# Side-chain replacements in a minibinder against a DUF4097 protein

The starting design is a 65-residue minibinder that lays two of its strands against a DUF4097 domain-containing protein. All structures and binding effects here are computed, and none comes from an experiment.

Target sequence: MITLEVQKGKIDTSNGSINIKNLVMKNEFEIDTSNGTVKVGKTNAAGYDLSTSNGHITVEGKNKSDEFEKNTSAENVLSIDTSNGNIYVN

Starting design: DYFIIPFEFDGNSQRVKLSKESKSNSYFVVEKPLKDSKGNDKIGYFYYKIKDGKIFELRIIIKPV

A model of the two together, with the target as the first chain:
Amino acid sequence: MITLEVQKGKIDTSNGSINIKNLVMKNEFEIDTSNGTVKVGKTNAAGYDLSTSNGHITVEGKNKSDEFEKNTSAENVLSIDTSNGNIYVN
Amino acid sequence: DYFIIPFEFDGNSQRVKLSKESKSNSYFVVEKPLKDSKGNDKIGYFYYKIKDGKIFELRIIIKPV
């Protein structure tokens, strides 16, 4: 399995879905799109800051609302924001 | 020597190679053509900074051509 490994990073697009199968991050990583679904398969993130305006969030196979926050004071928080699309984090 | 940046954009797998440099404290920019799910052209801009032989910071910006 090929891993995206960075200390910190950001992906920014207006249209299009993003899938990262394995993400290793020491500090923050952000993914922003206006139209598209975002999926992160596996990650070492200790905290989550996930939001969608029109869509659903699933974390570890469990449905959340259109916002999900966990441990946002952690050193390595995964932030994902889309306006139209779903967010999946395993 | 390259870093491999693996991700999928609109269902298309990418394995983007970013050159490794021995010099520190420099930002590098790589442009890569991408396709969306409808076959439209996009360009990915990969901004990255290297520290201690590793990617310290990576910013990927995907824009229409």

Along binder strand 5, Ile55, Phe56, Leu58, Ile60 and Ile62 form backbone hydrogen bonds with the target stretch from Gln7 to Asp12, while Ile55 and Leu58 cover target Val6. On strand 1, binder Ile5 and Pro6 rest against target Leu4, and binder Glu8 engages target Asn19 and Lys21. In the following loop, binder Asp10 hydrogen-bonds to target Ser17.

Each step makes its replacements in the binder, starting from the best design so far.

## Step 1: p.Phe56Val and p.Arg59Lys

With p.Phe56Val and p.Arg59Lys, predicted binding is about the same, so the starting design stays. Val56 keeps the backbone bond to target Lys8, while Lys59 lacks arginine's salt bridge to target Asp12. Neither the aromatic ring nor that bridge appears essential.

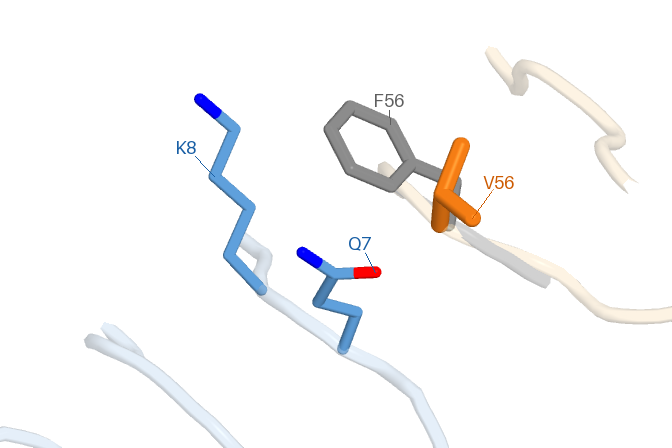
The p.Phe56Val site beside target Gln7 and Lys8, with the old side chain gray, the new one orange and target residues blue. Only one of the repeated predictions is pictured each time, with dashes for its possible hydrogen bonds; a bond that most other predictions lack is treated as absent in the text.

## Step 2: p.Glu8Asp and p.Asp10Ser

Combining p.Glu8Asp with p.Asp10Ser is expected to hurt greatly, and the variant cannot be placed reliably. Shortening these side chains may compromise the salt bridge to target Lys21 and a hydrogen bond to target Ser17.

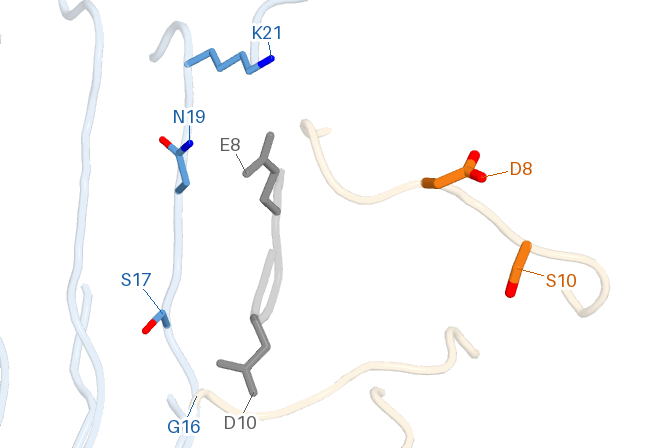
Replacements p.Glu8Asp and p.Asp10Ser, overlaid on the earlier pose near target Ser17, Asn19 and Lys21.

## Step 3: p.Ile55Met and p.Phe56Glu

The variant carrying p.Ile55Met and p.Phe56Glu is predicted to bind far more weakly, with no dependable binding geometry. Flexible methionine may cover target Val6 less well than isoleucine, though the glutamate could also contribute.

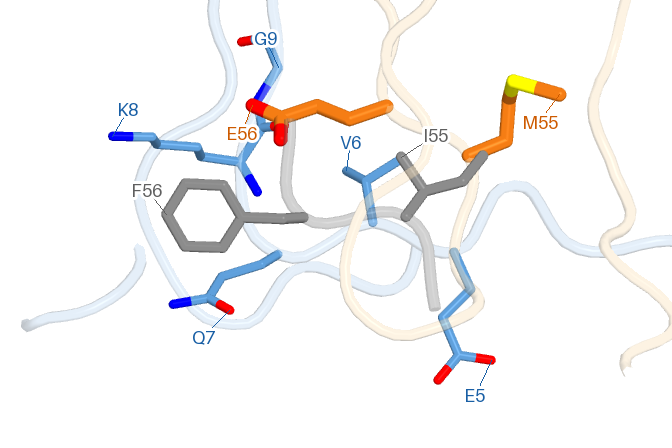
Replacements p.Ile55Met and p.Phe56Glu, overlaid on the earlier pose near target Val6, Gln7 and Lys8.

## Step 4: p.Phe56Asp and p.Glu57Asp

Together, p.Phe56Asp and p.Glu57Asp are expected to help, and both are carried forward. Where phenylalanine leaned on target Gln7, Asp56 makes a hydrogen bond, and Asp57 keeps the contact with target Lys8. Short acidic side chains plausibly suit this polar, positively charged patch. The gain comes although binder Arg59 loses its salt bridge to target Asp12, along with a potentially repulsive approach to target Lys10.

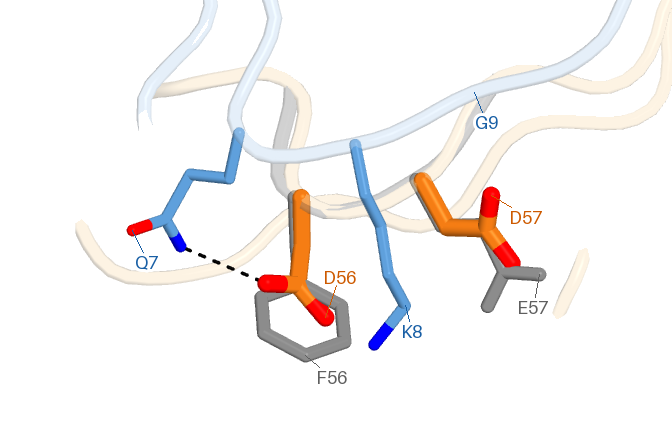
Replacements p.Phe56Asp and p.Glu57Asp beside target Gln7, Lys8 and Gly9.

## Step 5: p.Asp10Leu and p.Ile55Tyr

Predicted binding weakens sharply with p.Asp10Leu and p.Ile55Tyr, and the binder's placement becomes uncertain. Leucine cannot reproduce aspartate's side-chain hydrogen bond to target Ser17, and tyrosine may be too bulky beside target Val6.

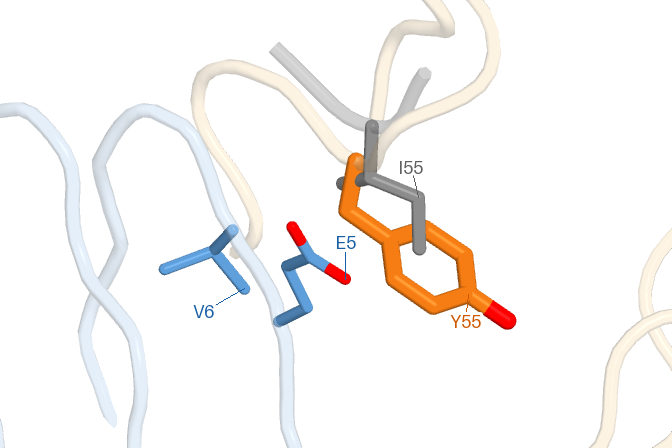
The p.Ile55Tyr site with target Glu5 and Val6.

## Step 6: p.Phe9Ile and p.Ile61Leu

The pair p.Phe9Ile and p.Ile61Leu is expected to hurt. Binder Phe9 lay against target Gly16, whereas Ile9 only grazes target Ser17 and Ile18. Glycine leaves its backbone accessible to a flat ring, and losing that fit may outweigh Leu61's closer contact with target Asp12.

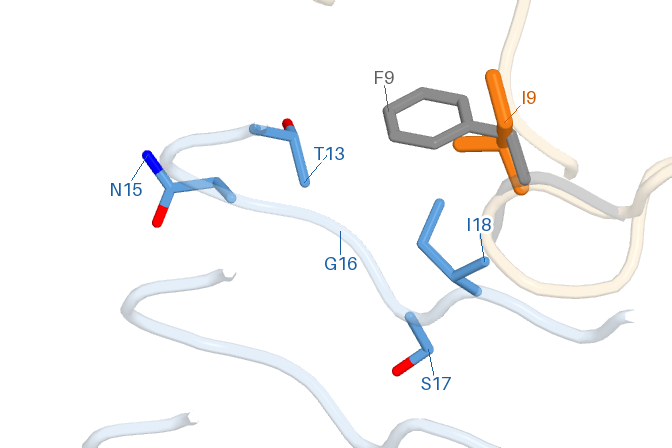
The p.Phe9Ile site near target Gly16, Ser17 and Ile18.

## Step 7: p.Asp57Glu and p.Ile62Val

With p.Asp57Glu and p.Ile62Val, the design is predicted to bind more weakly. Both positions keep their contacts, and Val62 adds one with target Thr13. Elsewhere, binder Glu8 loses its salt bridge while binder Arg59 regains its own, so the contacts offer no clear explanation.

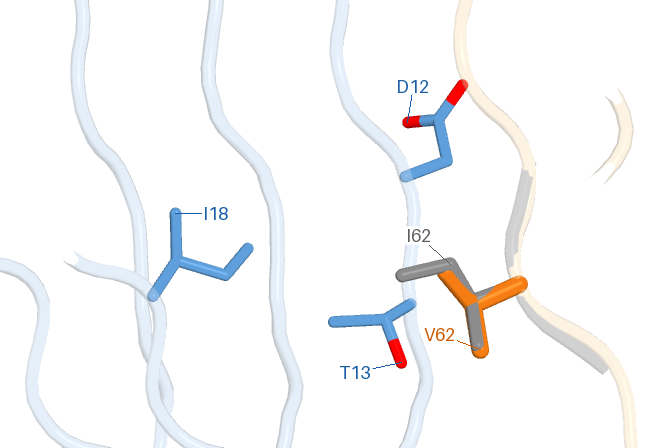
The p.Ile62Val site with target Asp12, Thr13 and Ile18.

## Step 8: p.Phe7Glu and p.Glu8Arg

Introducing p.Phe7Glu and p.Glu8Arg is expected to hurt severely, and no trustworthy arrangement emerges. In the best design so far, binder Phe7 rests on target Ile18 and binder Glu8 pairs with target Lys21. The replacements would put a charge against the hydrophobic residue and a like charge near the lysine.

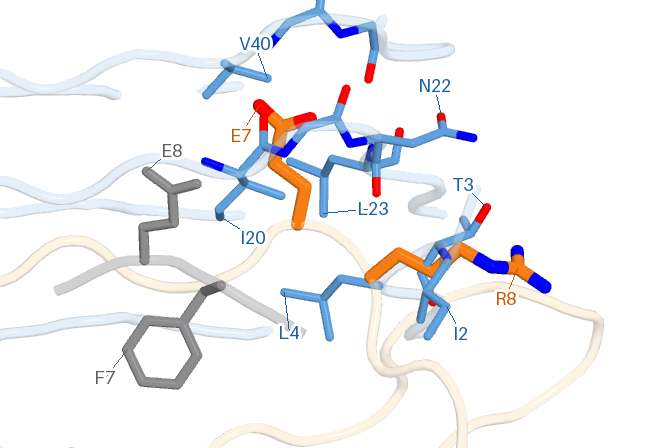
Replacements p.Phe7Glu and p.Glu8Arg, overlaid on the earlier pose near target Leu4, Ile20 and Lys21.

## Step 9: p.Pro6Lys and p.Leu58Ala

Much weaker binding is predicted for p.Pro6Lys with p.Leu58Ala, and the complex is poorly defined. Binder Pro6 had nestled against target Ile2, Thr3 and Leu4, and binder Leu58 against target Val6, so both contacting strands probably lose nonpolar packing.

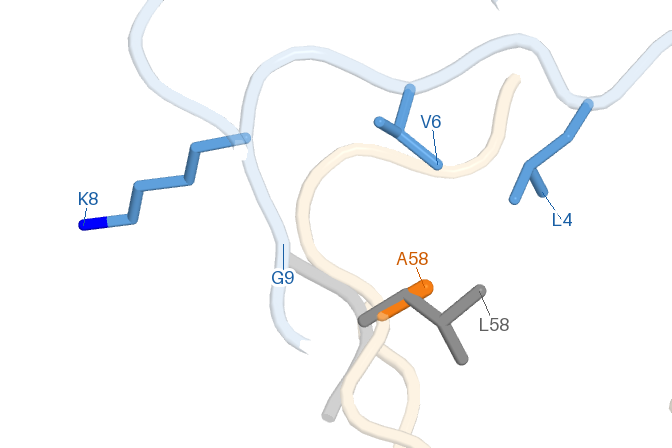
The p.Leu58Ala site near target Leu4, Val6 and Lys8.

## Step 10: p.Phe7Met and p.Leu58Val

The combination of p.Phe7Met and p.Leu58Val is predicted to bind far more weakly. Met7 still meets target Ile18, and Val58 keeps its backbone bonds but no longer reaches target Val6. This suggests that leucine's length matters, although the loss of the Phe7 ring may count too.

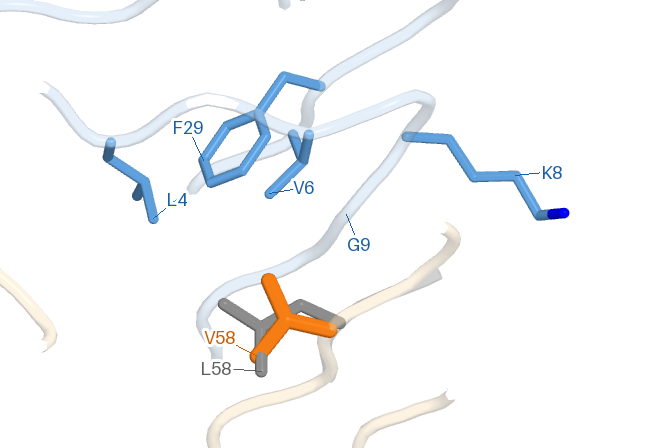
The p.Leu58Val site near target Leu4, Val6 and Phe29.

## Step 11: p.Ile55Thr and p.Asp56Glu

Making p.Ile55Thr and p.Asp56Glu is expected to hurt greatly. The backbone bonds survive, but polar Thr55 gives up the packing against target Val6, and Glu56 touches target Gln7 without aspartate's hydrogen bond. Either loss could be responsible.

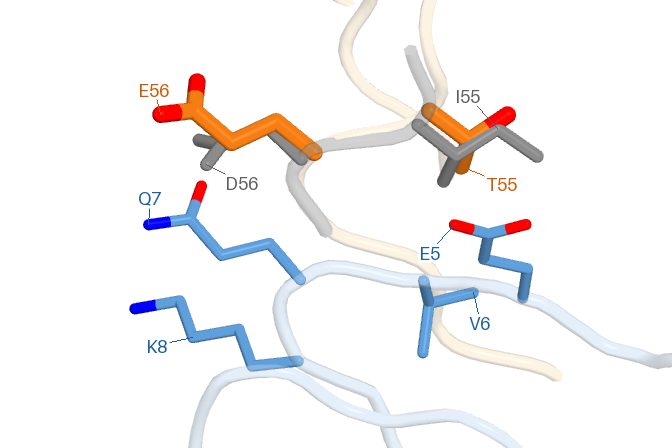
Replacements p.Ile55Thr and p.Asp56Glu beside target Val6, Gln7 and Lys8.

## Step 12: p.Ile55Val and p.Arg59Lys

Predicted binding is essentially unchanged by p.Ile55Val and p.Arg59Lys, so neither is kept. Val55 preserves the contact with target Val6, and Lys59 settles against target Lys10. Like isoleucine, valine is nonpolar and branched at its beta carbon, a shape that favors strands and may explain the tolerance.

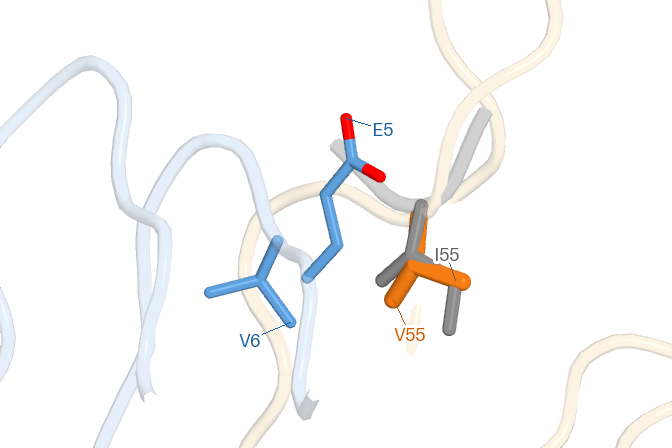
The p.Ile55Val site with target Glu5 and Val6.

## Step 13: p.Phe7Glu and p.Lys51Ser

With p.Phe7Glu and p.Lys51Ser, the design is predicted to bind much more weakly and has no well-defined position. Binder Lys51 only brushed target Gln7, so the likelier cause is a charge replacing the ring against target Ile18.

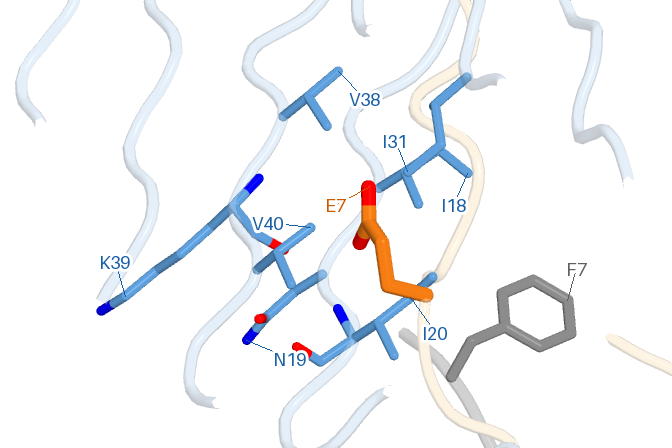
Replacement p.Phe7Glu, overlaid on the earlier pose near target Ile18, Ile20 and Val38.

## Step 14: p.Ser22Val and p.Phe28Ala

The variant with p.Ser22Val and p.Phe28Ala is predicted to bind more tightly and becomes the best design so far. Neither position, one in a loop and one on strand 3, contacts the target consistently before or after. An effect on the binder's own fold is possible, but the contacts do not explain the gain.

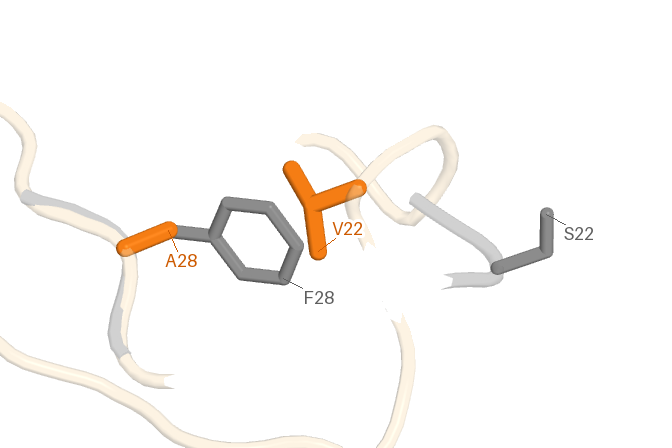
Replacements p.Ser22Val and p.Phe28Ala, with the old binder overlaid on the new pose.

## Step 15: p.Tyr27Trp and p.Asp52Asn

Adding p.Tyr27Trp and p.Asp52Asn makes little predicted difference, and neither is retained. Both are loop positions without lasting target contact in either version.

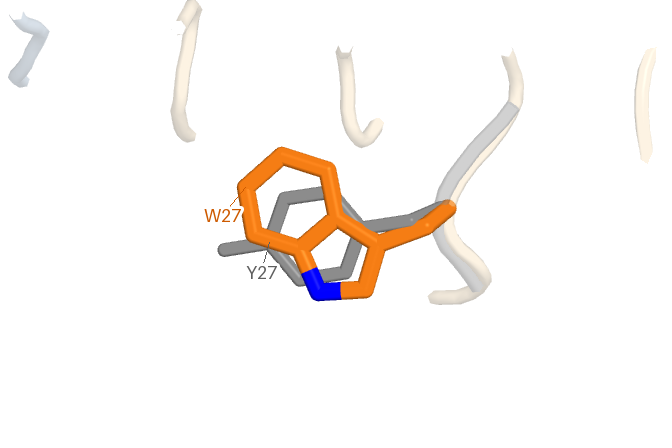
A close view of p.Tyr27Trp.

## Step 16: p.Asp10Asn and p.Arg15Gln

Together, p.Asp10Asn and p.Arg15Gln are expected to hurt severely. Asn10 keeps both hydrogen bonds to target Ser17, and position 15, on strand 2, still only skims target Ile2. Each replacement removes a charge, but the contacts leave the drop unexplained.

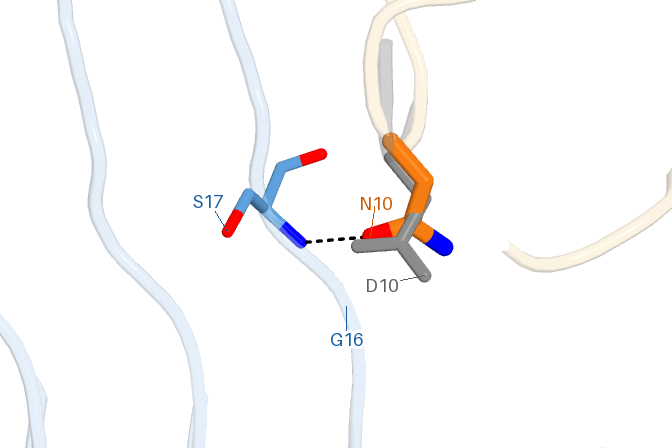
The p.Asp10Asn site beside target Gly16 and Ser17.

## Step 17: p.Phe9Ile and p.Ile55Leu

Far weaker binding is predicted for p.Phe9Ile with p.Ile55Leu. Leu55 retains isoleucine's contacts, but position 9 shifts from target Gly16 to target Ile18, and binder Phe7 loses its hold on that same isoleucine. Disturbed packing along strand 1 is a plausible cause, though leucine's different branching may contribute.

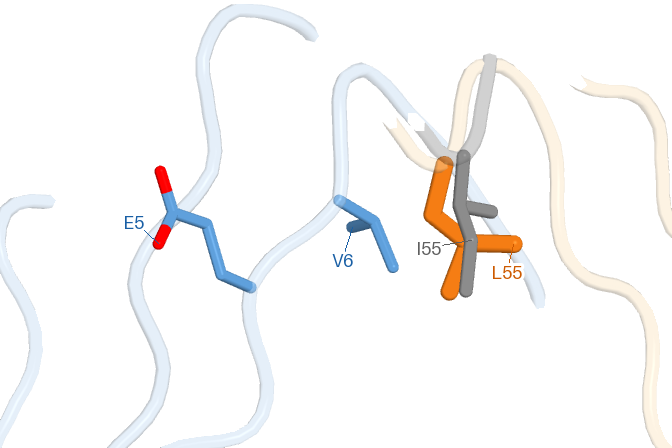
The p.Ile55Leu site with target Glu5 and Val6.

## The resulting design

The best design overall: DYFIIPFEFDGNSQRVKLSKEVKSNSYAVVEKPLKDSKGNDKIGYFYYKIKDGKIDDLRIIIKPV

It carries p.Ser22Val, p.Phe28Ala, p.Phe56Asp and p.Glu57Asp. It is predicted to bind more tightly than the starting design, and its interface is modelled with confidence.

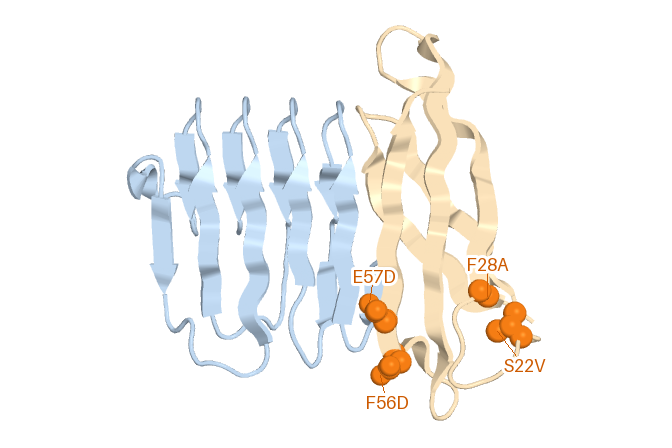
The final complex, with the target pale blue, the binder pale orange and side chains that differ from the start as orange spheres.

## What this target wants from a binder

The predictions favor a strand that pairs with the target backbone from Gln7 to Asp12 and supplies fitting nonpolar side chains: isoleucine or valine at binder position 55 and leucine at 58 over target Val6, and isoleucine at 60 against target Ile11. Aspartates at binder positions 56 and 57 are favored together beside target Gln7 and Lys8.

On the other contacting segment, they favor keeping binder Ile5 and Pro6 against target Leu4, phenylalanines at 7 and 9 against target Ile18 and Gly16, and the polar bonds of binder Glu8 and Asp10. Away from the interface, binder Val22 and Ala28 are favored as a pair.

They argue against a charge at binder position 7, isoleucine at 9, a shorter side chain at 58, a polar or bulky one at 55, and replacing Glu8 or Asp10. Because every step changes two residues, these preferences for single positions remain inferences.